# Fitting a nanobody to a Gottesmanbacteria toxin

The site on this toxin from Candidatus Gottesmanbacteria poses a mixed chemical problem. Hydrophobic side chains on its strands and helix lie beside charges of both signs and polar loops. A binder has to cover the greasy surface without stranding polar groups away from water.

Target sequence: MRIERLIWNEDNVAHIAHHDVTPEEVESVCQGDFEVFKGHSGRIAIVGPGAKGRILFIVVAPKGEGAYLPITARIADRKEKQLYTITKGGGTNGNQKK

Starting nanobody: QVQLQESGGGLVQAGGSLRLSCAASGTISSFLFTGWYRQAPGKEREFVATIVSDGNTYYADSVKGRFTISRDNAKNTVYLQMNSLKPEDTAVYYCAVRSFDDPGVDYWGQGTQVTVSS

Predicted complex (target, then binder):
Amino acid sequence: MRIERLIWNEDNVAHIAHHDVTPEEVESVCQGDFEVFKGHSGRIAIVGPGAKGRILFIVVAPKGEGAYLPITARIADRKEKQLYTITKGGGTNGNQKK
Amino acid sequence: QVQLQESGGGLVQAGGSLRLSCAASGTISSFLFTGWYRQAPGKEREFVATIVSDGNTYYADSVKGRFTISRDNAKNTVYLQMNSLKPEDTAVYYCAVRSFDDPGVDYWGQGTQVTVSS
Repeated sequence: MRIERLIWNEDNVAHIAHHDVTPEEVESVCQGDFEVFKGHSGRIAIVGPGAKGRILFIVVAPKGEGAYLPITARIADRKEKQLYTITKGGGTNGNQKK
Repeated sequence: QVQLQESGGGLVQAGGSLRLSCAASGTISSFLFTGWYRQAPGKEREFVATIVSDGNTYYADSVKGRFTISRDNAKNTVYLQMNSLKPEDTAVYYCAVRSFDDPGVDYWGQGTQVTVSS
């Protein structure tokens, strides 16, 4: 998955601020070592560490030409962190042994 | 609103097998993950297995190689095939889903009892 840019507006910036997350932190996750999980509805979950060293759970909607609209972003919970750790242990978005 | 119903529990001898089913009222493949958890008396609920929206599967170390999680999207059902059962697998098994488009919301089933006798 290649993220060329994130689309920020007043609504999604305010929404993630409720989770104490800024656009800058989300951008830092997307520039780093993240894992991707696709949903049935076309939404995509991005999980990975940001510049603050905490694992974020980010949901984006694709908008074409490598552009994505962040829907939400928050600190990943224990289940989501475990999923990231397990997936990362294999070094890909594929099946992992645990 | 999502409703989950587990079935397939029961009493089985050690070394035996059981297949648990979790039927969902919504589209099961639309959740971030669907998982099985278990709780033995006096213990905290623990992770058993999960299937992620992309089809990837993950297992607790204690069940690897013995348990298999799978999904049938046409029947909107997730299964847990439990082989080589041990008395320590005795627990109430719960199916749970994590919403994809509404993160942080879990929906839980009522649970099904699995009892493994020695």

All structures and binding effects here come from computation rather than measurement. Numbering is sequential along each chain, with no antibody scheme.

Initially, the nanobody's Leu32, Val52, Tyr58 and Phe100 cover hydrophobic parts of the target. Its Arg98 pairs with target Asp77 and Glu80, and its Asp106 with target Lys79. Each step mutates the baseline, the best nanobody so far, in its binding loops, CDR1 to CDR3.

## Step 1: Asn56Thr, Arg98Val, Asp101Ser, Val105Pro

According to the structural model, Asn56Thr, Arg98Val, Asp101Ser and Val105Pro leave binding about the same. Only position 98 makes steady contact. Valine gives up arginine's salt bridges but escapes the like charges of target Arg74 and Lys79, and meets target Phe57 in a shifted pose. These effects may cancel, and the starting design remains the baseline.

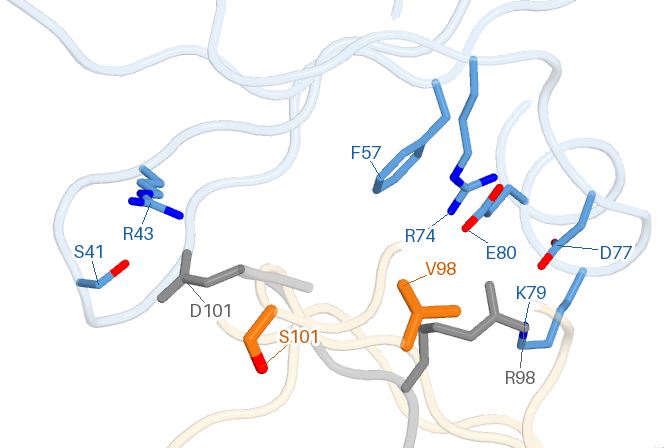
Arg98Val and Asp101Ser with target Phe57, Asp77, Lys79 and Glu80, showing old side chains in gray, new ones in orange and target residues in blue. Dashes in these pictures mark polar contacts in a single prediction; a bond that most other predictions lack is treated as absent in the text.

## Step 2: Phe100Glu, Pro103Trp

Relative to the baseline, Phe100Glu with Pro103Trp weakens the predicted association. Binder Phe100 had rested on target Gly39 and Ala45, while Pro103 only grazed target Arg74. A charge may suit that nonpolar patch poorly, but the variant cannot be placed reliably.

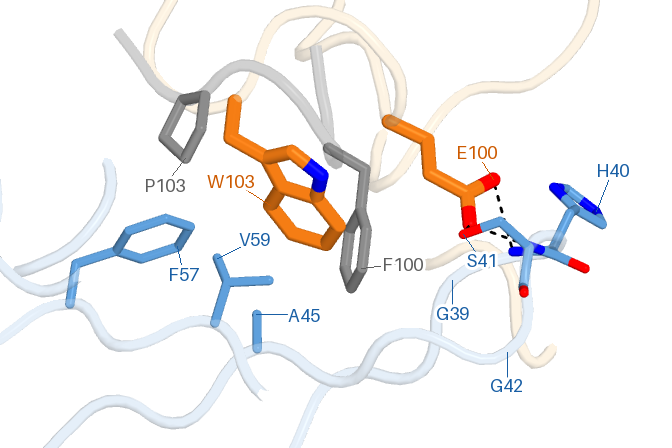
Phe100Glu and Pro103Trp with target Gly39, Ala45 and Phe57.

## Step 3: Asp54Phe, Asp101Arg

In the Asp54Phe and Asp101Arg variant, the modelled interaction is weaker. Binder Asp54 had only brushed target residues 36 to 38, and Asp101 had no steady partner. The new pose is uncertain, and the contacts do not explain the loss.

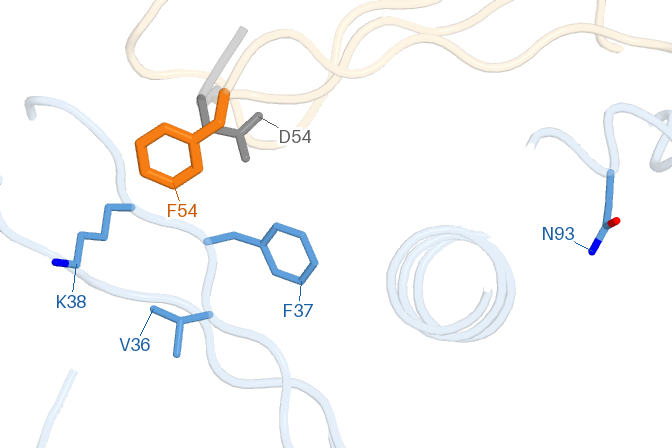
Asp54Phe with target Val36, Phe37 and Lys38.

## Step 4: Val52Leu, Asp54Asn, Asn56Ser, Tyr58Lys

Predicted binding after Val52Leu, Asp54Asn, Asn56Ser and Tyr58Lys is much stronger. As the pose shifts, the longer Leu52 keeps target Phe37 and Leu83 and also reaches Ile86. Binder Asn54 settles against target Phe37 and hydrogen-bonds to Thr87, a role formerly held by the binder's Tyr58. Lys58 lies along target Ile86 and Thr92, while Ser56 stays peripheral.

Fuller coverage of the helix plausibly outweighs a lost bond from binder Ser53 to the target backbone, though no single mutation can take the credit. All four enter the baseline.

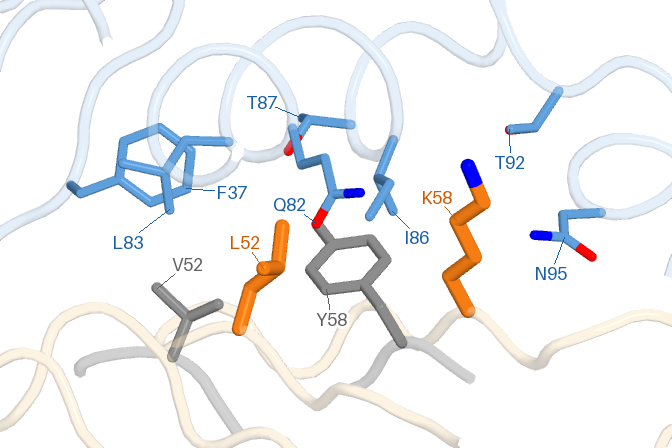
Tyr58Lys and Val52Leu with target Phe37, Leu83, Ile86 and Thr92.

## Step 5: Thr57Leu, Asp106Pro

Thr57Leu with Asp106Pro sends predicted binding sharply downward. Proline cannot replace the salt bridge from Asp106 to target Lys79, and it constrains the backbone. That seems the likelier cause, since Thr57 had merely skimmed target Ile86, but no dependable pose emerges to check it.

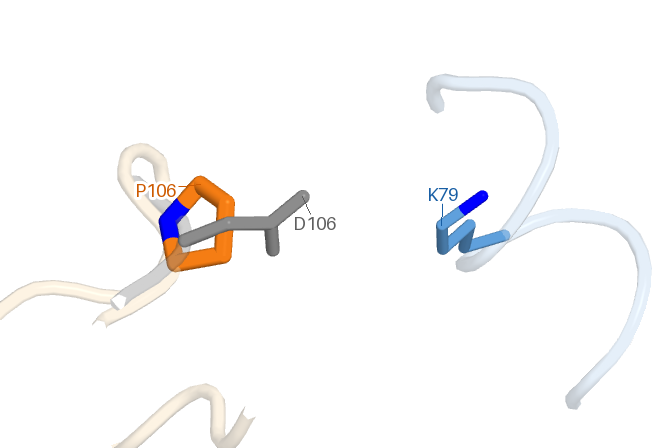
Asp106Pro with target Lys79.

## Step 6: Phe100Ser

According to the model, Phe100Ser decreases binding. The ring had covered target Lys38, Gly39, Arg43, Ile44 and Ala45, whereas serine hardly reaches target Arg43 and Val59. This lone mutation suggests that the strand surface needs more nonpolar bulk than serine offers.

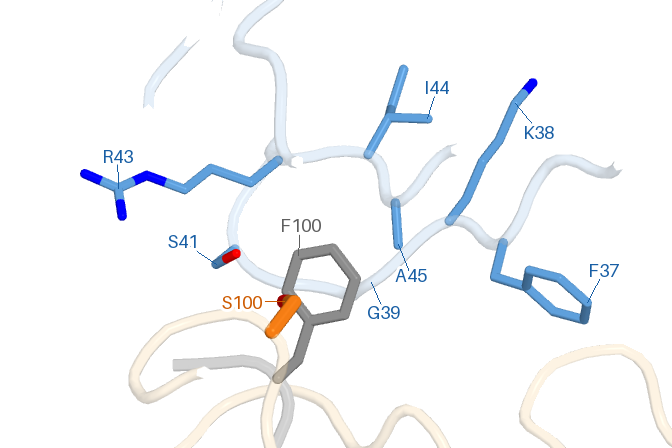
Phe100Ser with target Lys38, Gly39, Arg43, Ile44 and Ala45.

## Step 7: Leu32Ile, Thr57Tyr, Arg98Glu, Gly104Gln

Against the baseline, Leu32Ile, Thr57Tyr, Arg98Glu and Gly104Gln greatly weaken the computed association. Glu98 would face target Asp77 and Glu80, turning attraction into repulsion. Leu32's fit against target Phe57 and Leu83, or Gly104's backbone bond to target Glu80, could also suffer. The new arrangement is unresolved.

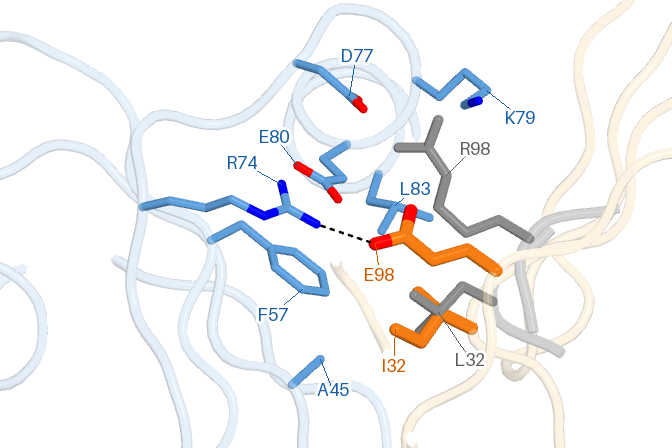
Arg98Glu and Leu32Ile with target Phe57, Asp77, Glu80 and Leu83.

## Step 8: Ser29Asp, Thr57Tyr

In the Ser29Asp and Thr57Tyr variant, the predicted interaction is strengthened. Both positions had made only glancing contact. Now Asp29 sits against target His40 and Ser41, hydrogen-bonding to the latter, and the larger Tyr57 reaches target Gln96. Binder Ser30 and Phe100 also gain packing. Either mutation may help by extending the rim of the interface, and both are carried forward.

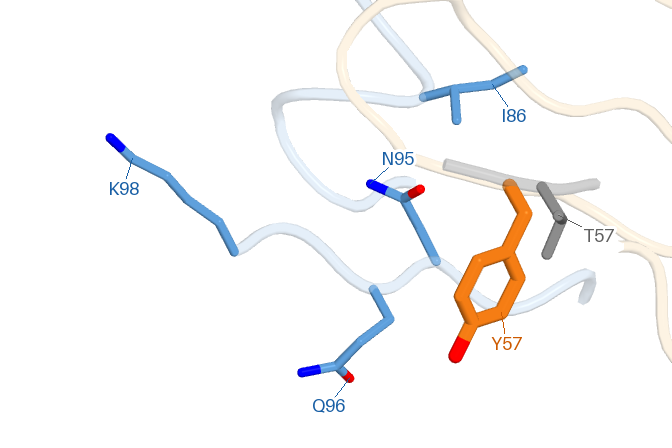
Thr57Tyr with target Ile86, Asn95 and Gln96.

## Step 9: Ser30Asp

Expected binding after Ser30Asp is about the same. Aspartate preserves serine's hydrogen bond to the backbone of target His40, which may be enough here. The bond from binder Asp29 to target Ser41 disappears, along with some packing, at no clear cost. The baseline keeps Ser30.

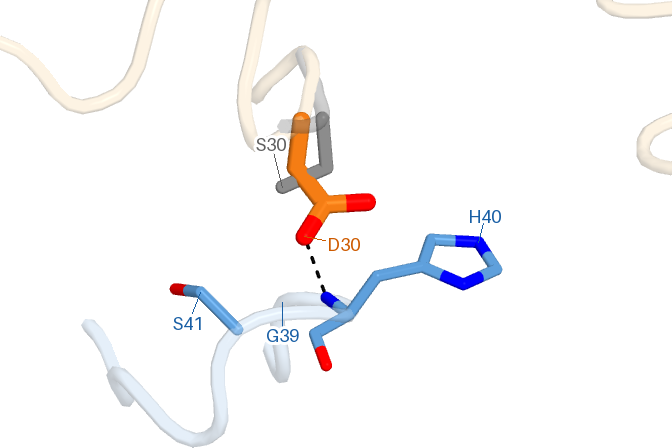
Ser30Asp with target Gly39, His40 and Ser41.

## Step 10: Phe33Thr, Asn54Met, Gly55Ser, Arg98Asn

With Phe33Thr, Asn54Met, Gly55Ser and Arg98Asn, computed binding falls steeply. The set removes a ring lying on target Lys79 and Leu83, an amide bonded to target Thr87, and the charge paired with target Asp77 and Glu80. Any of these could matter, and the variant has no trustworthy pose.

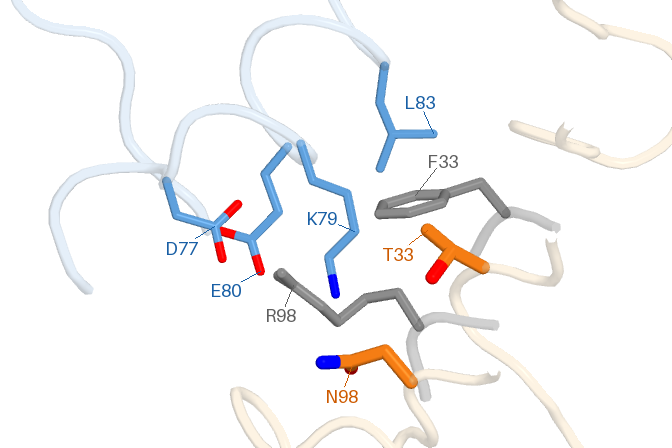
Arg98Asn and Phe33Thr with target Asp77, Lys79, Glu80 and Leu83.

## Step 11: Asn54Gly, Lys58Arg, Tyr59Lys, Phe100Arg

The model indicates that Asn54Gly, Lys58Arg, Tyr59Lys and Phe100Arg greatly decrease binding. Glycine has no side chain to bond with target Thr87, and Arg100 would bring positive charge beside target Arg43. Both explanations rest on the old contacts, because the new ones are uncertain.

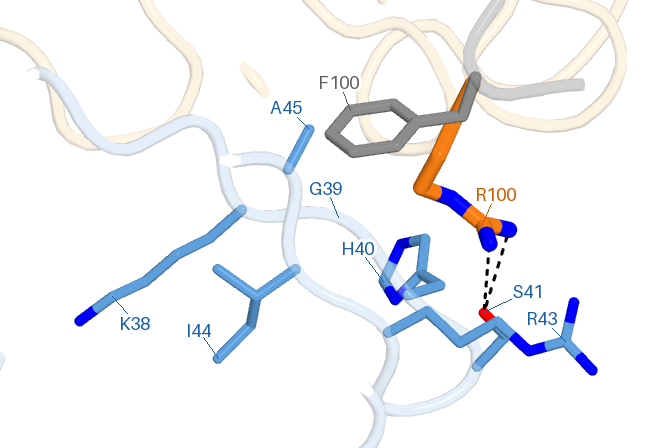
Phe100Arg with target Lys38, Arg43, Ile44 and Ala45.

## Step 12: Asn54Phe, Ser56Ile, Tyr57Thr, Lys58Tyr

Compared with the baseline, Asn54Phe, Ser56Ile, Tyr57Thr and Lys58Tyr severely weaken the predicted association. CDR2 loses the side chains that met target Thr87, Asn93 and Gln96, and no convincing pose is found. Extra hydrophobic bulk may be a poor substitute along this polar edge.

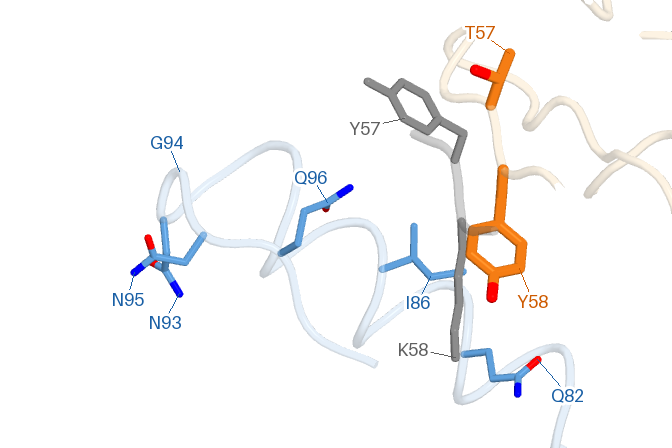
Tyr57Thr and Lys58Tyr with target Ile86, Asn93 and Gln96.

## Step 13: Ser30Thr, Ser56Asn, Arg98Thr, Asp102Thr

In the variant carrying Ser30Thr, Ser56Asn, Arg98Thr and Asp102Thr, the modelled interaction is far weaker. Threonine cannot reproduce Arg98's salt bridges. Hydrogen bonds from Asp102 to target His15 and Thr72, and from Ser30 to target His40, are also at risk. With the placement in doubt, the cause stays open.

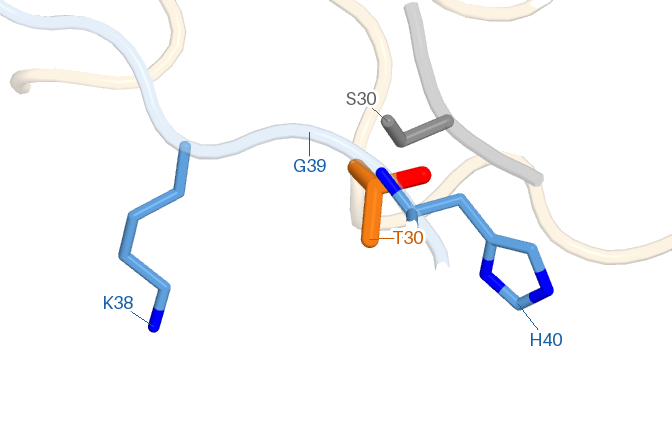
Ser30Thr with target Lys38, Gly39 and His40.

## Step 14: Lys58Leu

Predicted binding after Lys58Leu is much weaker. Leucine retains contact with target Ile86 but loses Asn93, and elsewhere binder Asp29 loses its bond to target Ser41. Lysine may fit because its long hydrocarbon stem can lie on the helix while its charged tip stays in polar surroundings. These modest contact changes only partly explain so large a drop.

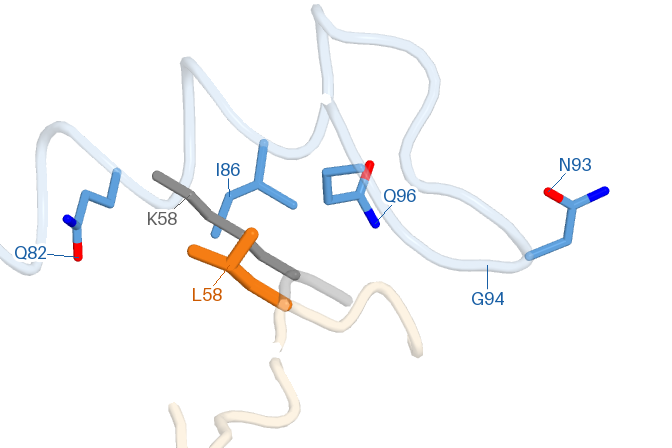
Lys58Leu with target Gln82, Ile86 and Asn93.

## Step 15: Arg98Val, Phe100Gln

Arg98Val with Phe100Gln drives expected binding far downward. The pair removes the salt bridges to target Asp77 and Glu80 and makes the side chain covering the strands polar, leaving no reliable pose. Val98 was tolerated in step 1, which casts suspicion on Gln100, although the surrounding design differed.

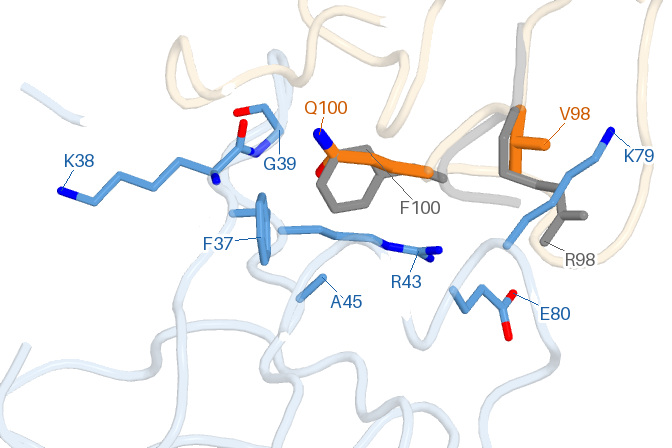
Phe100Gln and Arg98Val, laid onto the earlier design's pose, with target Phe37, Ala45, Lys79 and Glu80.

## Step 16: Phe100Ile

According to the structural model, Phe100Ile increases binding. Isoleucine keeps target Arg43, Ile44 and Ala45 while giving up Phe37, Lys38 and Gly39. Elsewhere, binder Pro103 meets target Phe57, and the backbones of binder Asp29 and Gly104 bond to target His40 and Glu80, respectively. A compact hydrophobic side chain may let the neighboring loops settle more closely. Ile100 joins the baseline.

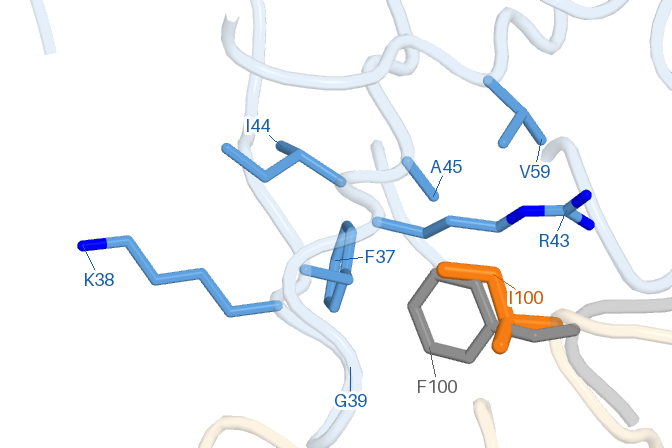
Phe100Ile with target Phe37, Arg43, Ile44 and Ala45.

## Step 17: Asp29Ser, Asn54Asp, Tyr57Thr, Ile100Phe

Relative to the baseline, Asp29Ser, Asn54Asp, Tyr57Thr and Ile100Phe greatly weaken the computed association. Each restores a starting residue, replacing side chains that engaged target Ser41, Thr87, Gln96 and Ala45, respectively. The resulting geometry is unclear, but the decline is consistent with undoing parts of the earlier gains.

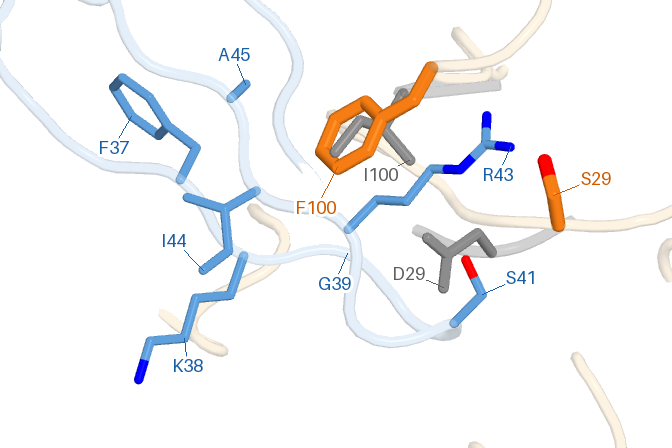
Ile100Phe and Asp29Ser with target Gly39, Ser41, Arg43 and Ala45.

## Step 18: Asn54Tyr, Tyr57Pro

In the Asn54Tyr and Tyr57Pro variant, the predicted interaction is much weaker. Tyrosine may be too large to copy asparagine's bond to target Thr87, while proline removes the ring that met target Gln96 and could distort CDR2. The model cannot position this variant with confidence.

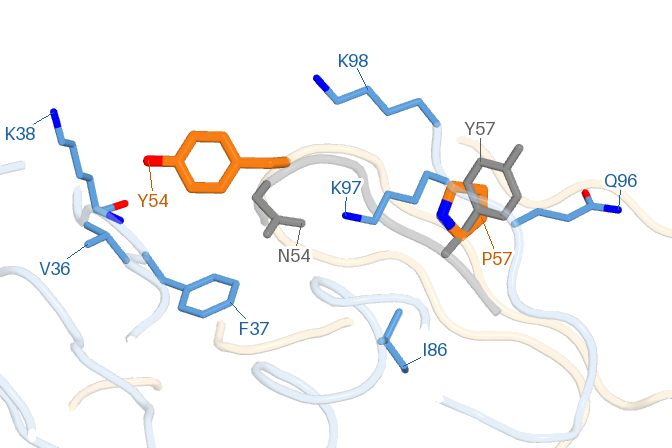
Asn54Tyr and Tyr57Pro, laid onto the earlier design's pose, with target Phe37, Ile86 and Gln96.

## Step 19: Leu32Arg, Ser56Asn

Modelled binding after Leu32Arg and Ser56Asn is far weaker. Binder Leu32 had nestled against target Phe57 and Leu83, whereas Ser56 scarcely met the helix. Burying a charge in that hydrophobic patch is the likelier problem, though the mutations come together and the pose is uncertain.

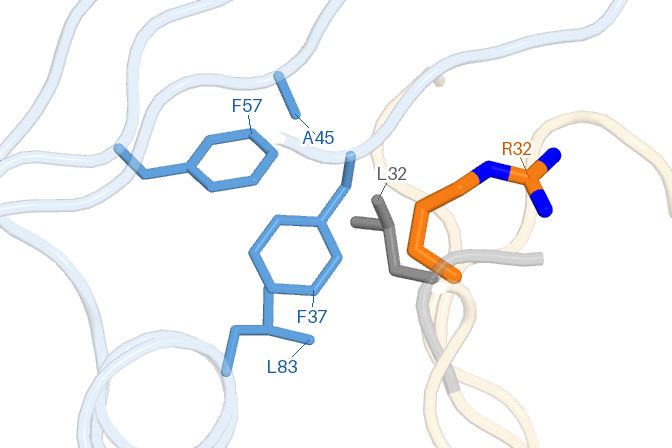
Leu32Arg, laid onto the earlier design's pose, with target Phe37, Ala45, Phe57 and Leu83.

## The resulting nanobody

The best design is the baseline from step 16, predicted to bind far better than the start. It carries Ser29Asp, Val52Leu, Asp54Asn, Asn56Ser, Thr57Tyr, Tyr58Lys and Phe100Ile, and its interface is modelled with confidence.

Final sequence: QVQLQESGGGLVQAGGSLRLSCAASGTIDSFLFTGWYRQAPGKEREFVATILSNGSYKYADSVKGRFTISRDNAKNTVYLQMNSLKPEDTAVYYCAVRSIDDPGVDYWGQGTQVTVSS

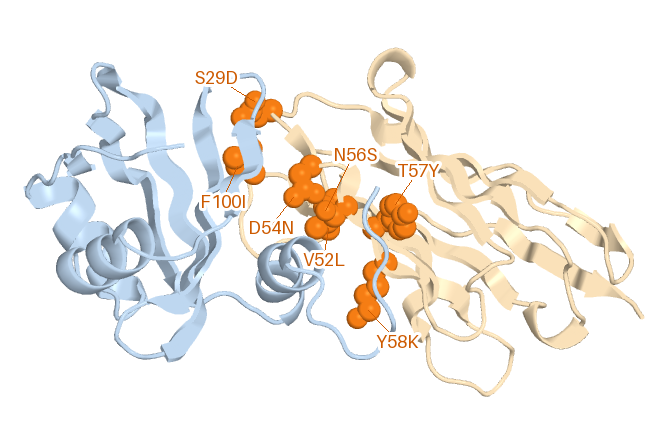
The whole final complex, with the target in pale blue, the binder in pale orange and side chains that differ from the start as orange spheres.

## What this target wants from a binder

The predictions favor a hydrophobic center, with binder Leu32, Phe33 and Leu52 covering target Phe37, Phe57, Leu83 and Ile86. Single mutations give the clearest preferences: at binder position 100, isoleucine beats phenylalanine, which beats serine, and at position 58, lysine is far better than leucine.

Around that center, the favored design matches polar groups: Asp29 with target His40 and Ser41, Asn54 with target Thr87, and Tyr57 against target Gln96. Binder Tyr37 and Asp106 engage target Lys79. Binder Arg98 pairs with target Asp77 and Glu80, although valine was tolerated there in one setting. None of these polar positions was changed alone, so their individual worth is less certain.

The predictions argue against small or polar residues at binder position 100 and leucine at 58. More tentatively, they discourage a charge at 32, an acid at 98, bulky replacements for Asn54, and proline at 57 or 106.